User: The target is a PIG-L family deacetylase from an Armatimonadota bacterium: MDNSQDMRLVESLLASNRALFVGAHPDDIEFRAGGLVHLLRRRGAEVIFVIATRGGKRLRWPLNRLLERIRSSNQLRAARILGGAEVVLRDYPDGGLPSHIDSFAEDLKSLIEQRKPDVVLCWDPEFVSHPHPDHKAAADAAAAACSDKLGKLDVGVCFYGAPRPNLWVALDDGAVRAKIKSIRAHATEAPWPYFDLRGKRWLLSWMRAEGAKVGAEYAESFRVRLTPPHPPSSP

The starting nanobody is: QVQLVESGGGLVQSGDSLRLSCTASGRTLGNALMGWYRQAPGKRRELVADIDVVGEPLYADSVKGRFTISRDNTKDTVYLQMNSLKPEDTAVYYCNAISGEDSSDYWGKGTQVTVSS

Predicted starting complex, target first:
């Protein structure tokens, strides 16, 4: 199987008018799709983040509540930097999302019905390495929330963190800069000067590796699940 | 979890060469930034060389032209070829990786390099 991509899928994603991004923790979206968010905002698309947890688990009570407030504020700042995404922060337990998949799925289903996004972006349920159980849980909740829409709407599901991507979105220098700046806003997770000395170099080289696969300097990669549409009229 | 295991250190004479290896266990590190730091007694840990996700190296000025970093993703291993060693290269050499899977910063336990006059 070659790495060719269907440019119609790329064009369709970039032409979206309303995109809903689902994250498990503050910073998920910026690290995996911040460039895409910026490109969508530059084109005037409405972008909504839904973040399941507030990311306090690495500290014990009561300091975890302070961390949650800081990370929530940083998420709002990061969304503003990317061009002004609306942020819906939930309060499911960090590390406990697997026990709340049904509740989160209903939450997402309600938001999808209210906001009518053209595309939903979320963690890839095929993510085979398991660094955090909340990522798979968020993926499963998003998949459940979208299942009733197949065949009725143009709403697609686009996966970030995909081990087998089939879609690469080229990023220009402006989108790369906006992504880096938005990640820097998550100060507890990308602390100065460590991020600027090492993490930034890593992230840039990762995006260069993805870009090389499609002849671009930088890219972000995704997996779009190819669902059977009405009978196709073109290749 | 990723564990980094260094090897290849030892005692050598000025002008000699050594090759350090660092092998990762647990996960493939093809999307990681990998490199080497060193710390001499009484000094701060300093970058020696790293190699990014696309294979582009970065060297400290003090080692340019003498050291070469490379990686073999099929073996999850990064190498540091150290030529024309000087007594001031004496230090504990630490392997480091930043993994894209969990954004964590991993360190090996270090390997001693001692260069005698």

Where do they meet?

Reply: The modelled site centres on target Arg198 and the helix carrying Arg201, Trp202, Ser205 and Trp206. The nanobody's CDR1 and CDR2 loops lie along that helix, while CDR3 reaches target Arg198, Arg32 and Ser129. Numbering is sequential along each chain, without an antibody scheme. All structures and effects come from comparing computational predictions, and none is measured.

User: What does p.Gly100Phe do to the nanobody?

Reply: It is expected to reduce affinity. The backbone of Gly100 in CDR3 hydrogen-bonds to target Arg32, but the mutant cannot be placed reliably, leaving the cause unclear. The start remains the incumbent, the best design so far, which each new design builds on and replaces only by improving on it.

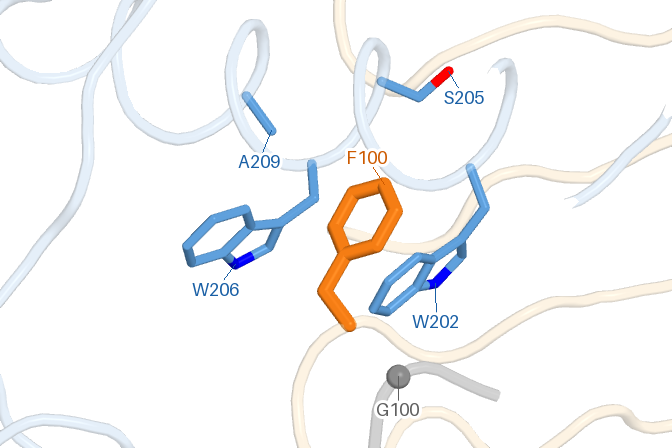
The p.Gly100Phe site near target Trp202 and Trp206, with the old residue gray, the new orange and the target blue. In every panel, a dashed line is a polar contact in that particular model; some don't hold up in repeat predictions, and the text doesn't count them.

User: And p.Asn96Gly/p.Ser103Leu/p.Asp105Asn?

Reply: Expected affinity falls sharply. In the incumbent, Asn96 hydrogen-bonds to target Arg198 and Asp105 forms a salt bridge with it. Removing both partners could explain the drop, though the new pose is uncertain and Leu103 may contribute.

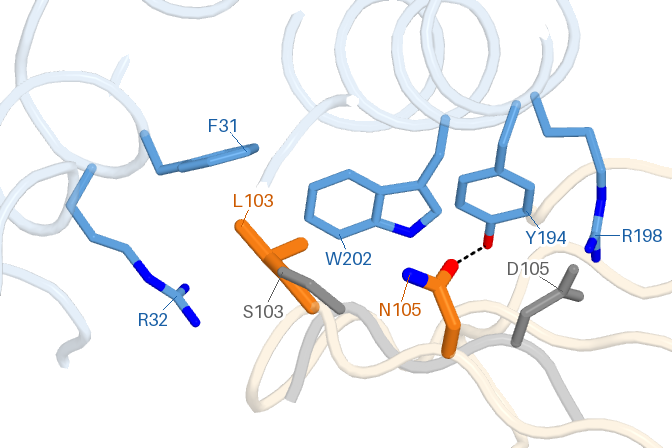
Mutations p.Ser103Leu/p.Asp105Asn with target Phe31, Arg198 and Trp202.

User: What about p.Ser99His/p.Asp102Glu/p.Ser103Lys?

Reply: This design is expected to enhance affinity and becomes the incumbent. Where Ser103 only grazes the target, Lys103 forms a salt bridge with target Asp27 and rests against Phe31. The binder's Glu102 sits more fully against target Pro131, while its His99 finds no stable partner. Longer reach plausibly helps, but no mutation is isolated.

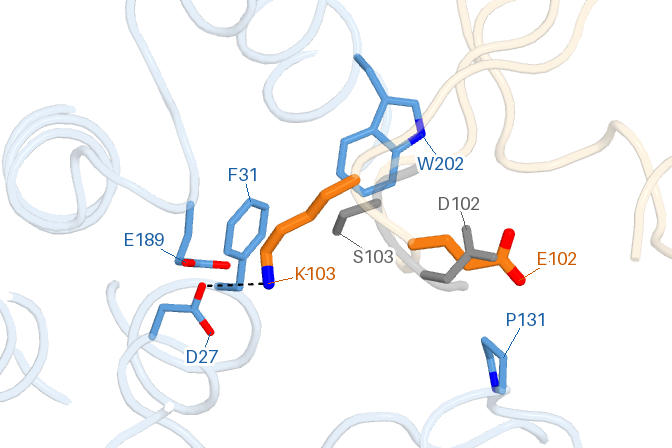
Mutations p.Asp102Glu/p.Ser103Lys with target Asp27, Phe31 and Pro131.

User: How does p.Asp50Tyr fare?

Reply: It is expected to reduce affinity greatly. Asp50 in CDR2 pairs with the positive charge of target Arg201. Tyrosine is neutral and bulkier, and no dependable pose emerges.

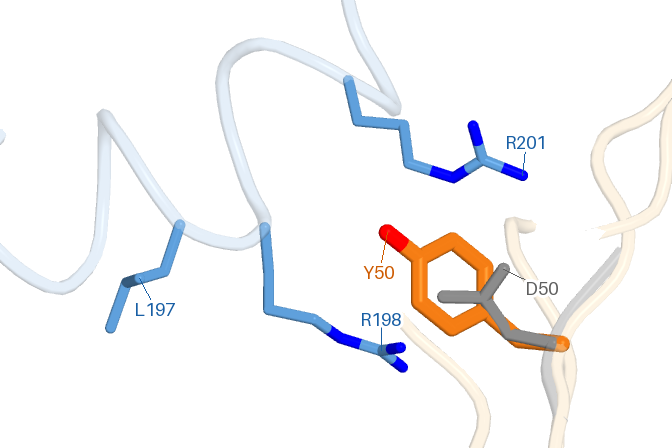
Mutation p.Asp50Tyr overlaid on the incumbent's pose, near target Arg198 and Arg201.

User: And p.Asp50Leu?

Reply: Again a large reduction in affinity is expected, with the pose unresolved. Leucine is much closer to aspartate in size, which suggests that losing the salt bridge to target Arg201 is the shared problem.

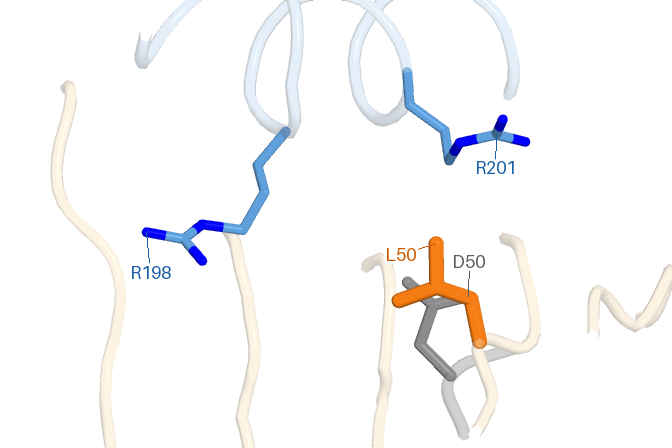
Mutation p.Asp50Leu beside target Arg198 and Arg201.

User: What of p.Ile51Glu/p.Val54Ile?

Reply: The pair is expected to reduce affinity severely. Ile51 hardly reaches target Arg201, while the binder's Val54 lies against target Arg208 and Ala209. A charge at 51 might disturb CDR2, or isoleucine might crowd the helix, but there is no reliable pose to decide.

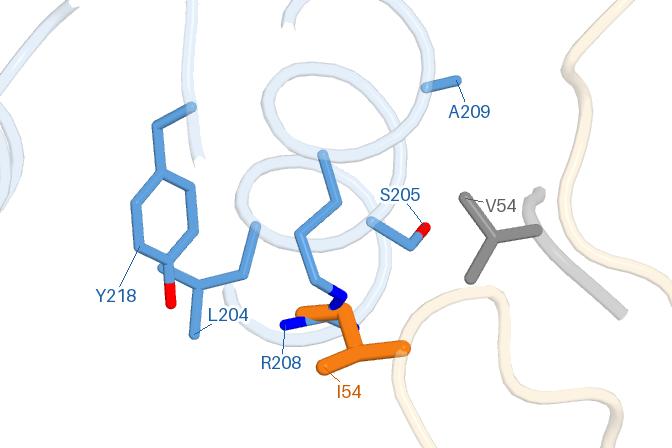
Mutation p.Val54Ile overlaid on the incumbent's pose, near target Arg208 and Ala209.

User: What does p.Ile98Phe do?

Reply: Enhanced affinity is expected, so Phe98 joins the incumbent. Isoleucine here contacts target Arg198, whereas the ring also covers Gly199 and Trp202, probably filling that surface better. The binder's Glu101 gains contact with target Trp202, although its Asp52 loses a salt bridge to target Arg208.

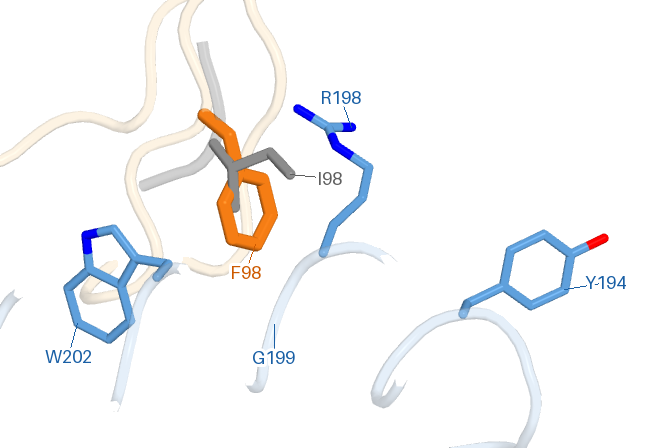
Mutation p.Ile98Phe with target Arg198, Gly199 and Trp202.

User: And p.Leu33Glu?

Reply: Predicted affinity drops steeply. Leu33 in CDR1 starts out against target Arg201 and Trp202. The mutant's placement is uncertain, but a carboxylate probably suits the tryptophan ring poorly, even with an arginine nearby.

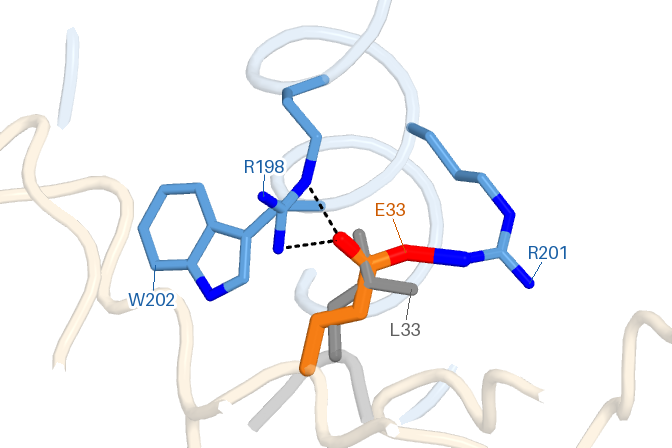
Mutation p.Leu33Glu beside target Arg201 and Trp202.

User: How about p.Asp52Tyr/p.Pro57Ala?

Reply: This design is expected to reduce affinity. Tyr52 keeps aspartate's contacts with target Arg201 and Ser205 and adds Trp202, while position 57 loses its faint touch on target Arg201. Elsewhere, the binder's Asp50 loses its salt bridge, and its Leu33 and Val53 lose their tryptophan contacts. Those losses may outweigh the gains.

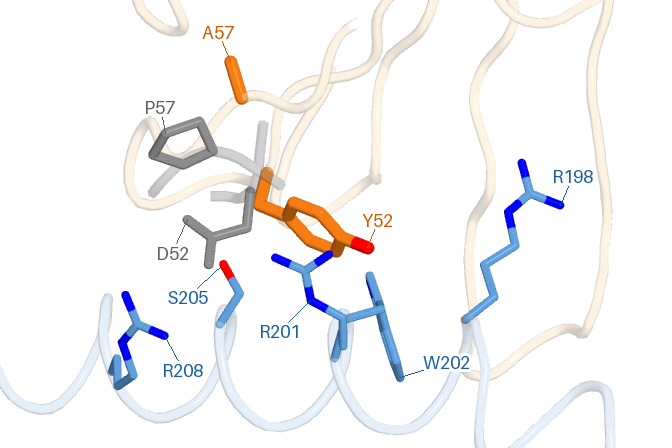
Mutations p.Asp52Tyr/p.Pro57Ala with target Arg201, Trp202 and Ser205.

User: And p.Phe98Gly/p.Gly100His?

Reply: A large loss of affinity is expected. Gly98 offers a backbone hydrogen bond to target Trp202 in place of the ring's broad packing, and His100 leans on the same tryptophan. The binder's Val53 also lets go of target Ser205 and Trp206. The missing ring is a plausible cause, though either mutation may contribute.

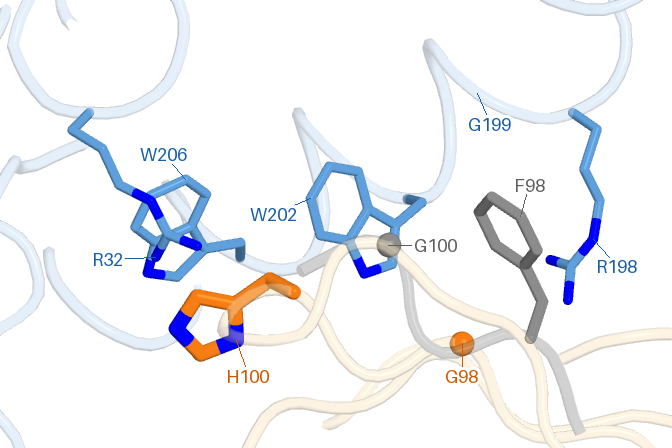
Mutations p.Phe98Gly/p.Gly100His with target Arg198, Gly199 and Trp202.

User: What happens with p.Val54Glu/p.Phe98Trp?

Reply: Together they are expected to reduce affinity. Glu54 adds a salt bridge to target Arg208, and Trp98 touches the same residues as phenylalanine. However, the binder's Leu33 loses target Trp202, and its Val53 loses target Ser205 and Trp206, suggesting a poorer fit along the helix.

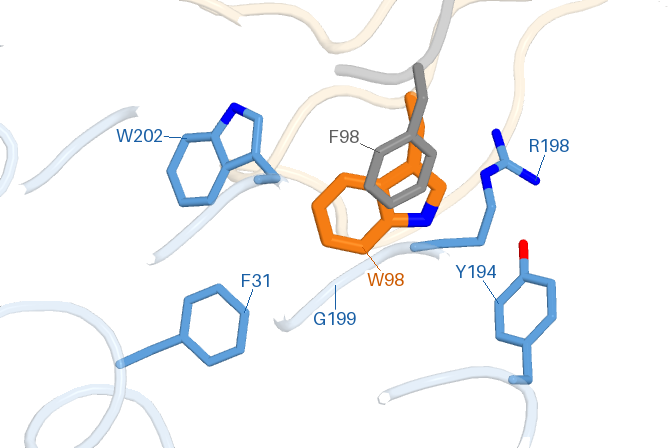
Mutation p.Phe98Trp with target Arg198, Gly199 and Trp202.

User: And p.Gly100Leu/p.Lys103Leu?

Reply: Affinity is expected to be much lower. Leucine cannot keep Lys103's salt bridge to target Asp27, and it adds bulk where Gly100 skims target Phe31 and Trp202. Either could matter, and the complex is not modelled with confidence.

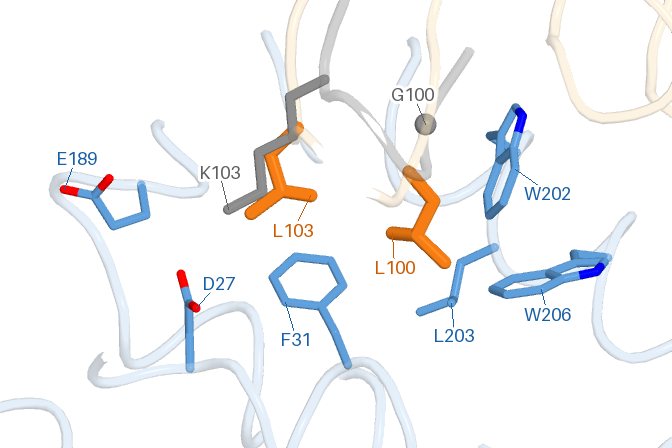
Mutations p.Gly100Leu/p.Lys103Leu with target Asp27, Phe31 and Trp202.

User: What about p.Leu58Lys/p.Ser104Tyr?

Reply: The pair is expected to enhance affinity, and both enter the incumbent. Lys58 lies against target Arg201 as leucine does, now bringing like charges together, and neither residue at 104 holds a steady contact. These contacts do not explain the gain. It may be indirect, as the binder's Asn31 and His99 now meet target Trp206 and Trp202, respectively.

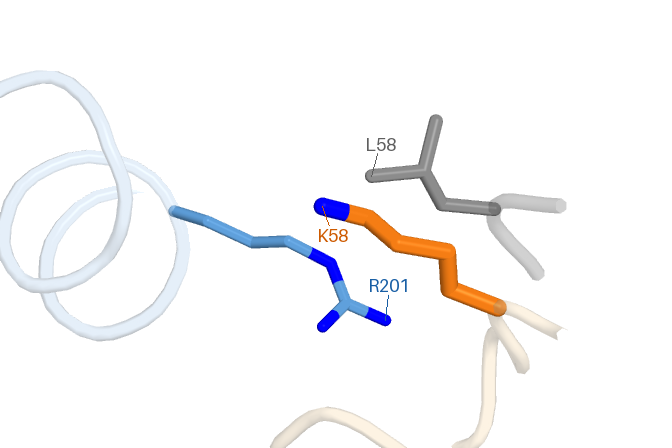
Mutation p.Leu58Lys beside target Arg201.

User: How does p.Glu56Arg/p.Gly100Phe compare?

Reply: It is expected to reduce affinity strongly. Arg56 keeps the backbone hydrogen bond to target Arg201 but puts positive charge near target Arg208. Phe100 reaches well beyond glycine, among target Phe31, Tyr194, Phe195 and Trp202, yet the binder's Val53 loses its packing on the helix.

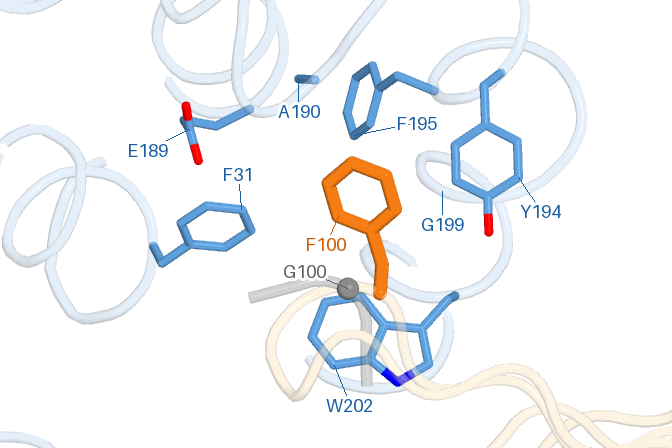
Mutation p.Gly100Phe among target Phe31, Tyr194, Phe195 and Trp202.

User: And p.Gly100Phe alone on this incumbent?

Reply: Reduced affinity is still expected, though less severely, which implicates Arg56 in the previous design, perhaps through repulsion. The ring again nestles among target aromatics, but the binder's Lys103 loses its salt bridge to target Asp27, and its Asn31 loses target Trp206. The added packing apparently does not repay that.

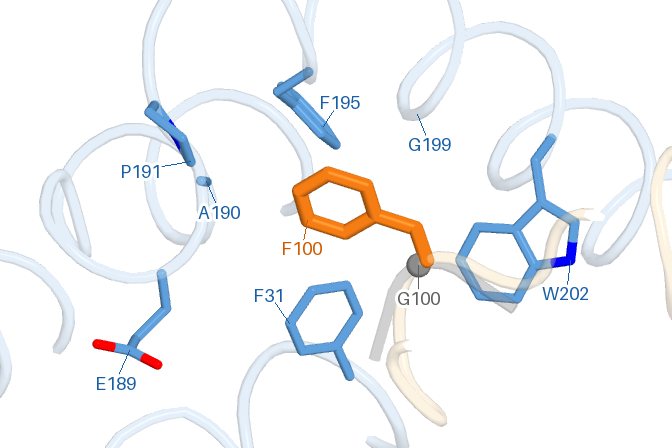
Mutation p.Gly100Phe with target Phe31, Ala190, Phe195 and Trp202.

User: What of p.Leu33Asp/p.Lys103Phe?

Reply: Expected affinity falls a long way, and no trustworthy pose emerges. A charge replaces the hydrophobic partner of target Trp202, while a neutral ring replaces the lysine beside target Asp27 and Glu189. Both look chemically mismatched, but their effects cannot be separated.

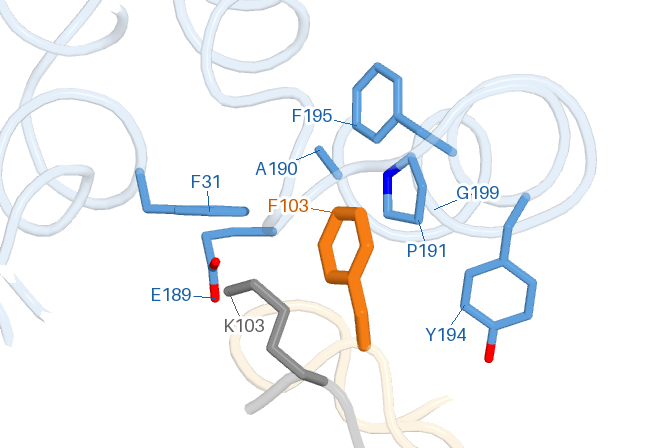
Mutation p.Lys103Phe near target Phe31, Glu189 and Tyr194.

User: And p.Asn31Leu?

Reply: This mutation is expected to reduce affinity. Like asparagine, leucine makes a backbone hydrogen bond to target Trp202 and rests on Trp206, so the contacts leave the loss unexplained.

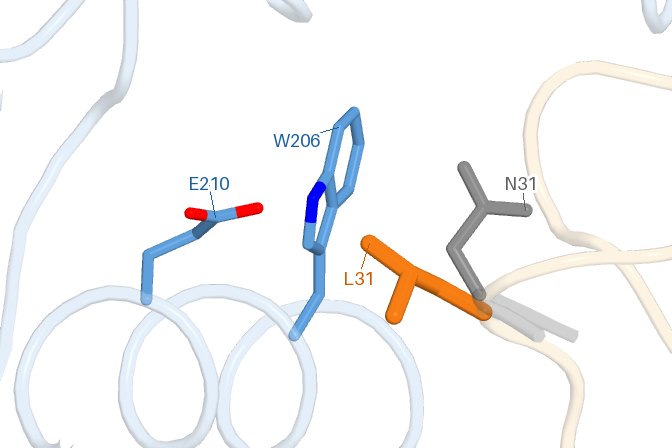
Mutation p.Asn31Leu beside target Trp206 and Glu210.

User: Which design is best overall?

Reply: The incumbent carrying p.Leu58Lys/p.Ile98Phe/p.Ser99His/p.Asp102Glu/p.Ser103Lys/p.Ser104Tyr. Its expected affinity is far above the start's, and its interface is predicted with moderate confidence.

Its sequence is: QVQLVESGGGLVQSGDSLRLSCTASGRTLGNALMGWYRQAPGKRRELVADIDVVGEPKYADSVKGRFTISRDNTKDTVYLQMNSLKPEDTAVYYCNAFHGEEKYDYWGKGTQVTVSS

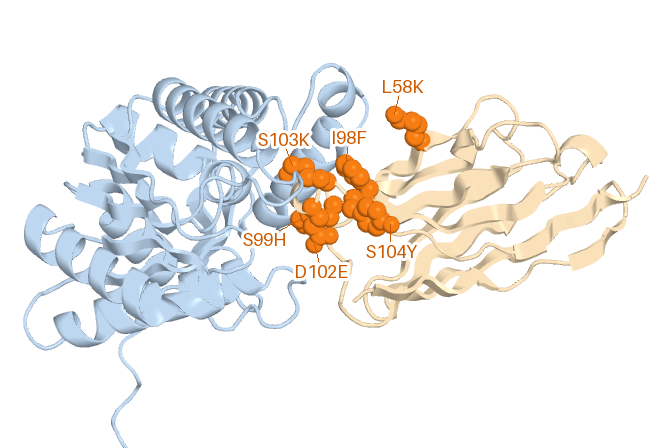
The whole final complex, with the target pale blue, the nanobody pale orange and the mutated side chains as orange spheres.

User: What does this target want from a binder?

Reply: The predictions favor hydrophobic packing around target Trp202 and Trp206, supplied by the binder's Leu33, Val53 and Phe98. Around that patch they favor complementary polar groups: binder Asp50 for target Arg201 and, on evidence from combined mutations, binder Asn96 and Asp105 for target Arg198 and binder Lys103 for target Asp27. They also favor keeping the binder's Asn31, Glu56 and Gly100.

They disfavor acids at binder position 33, hydrophobic replacements for the salt-bridging residues, arginine at 56 and bulk at 100. Extra contacts tend not to pay when Val53 loses its hold on the target helix.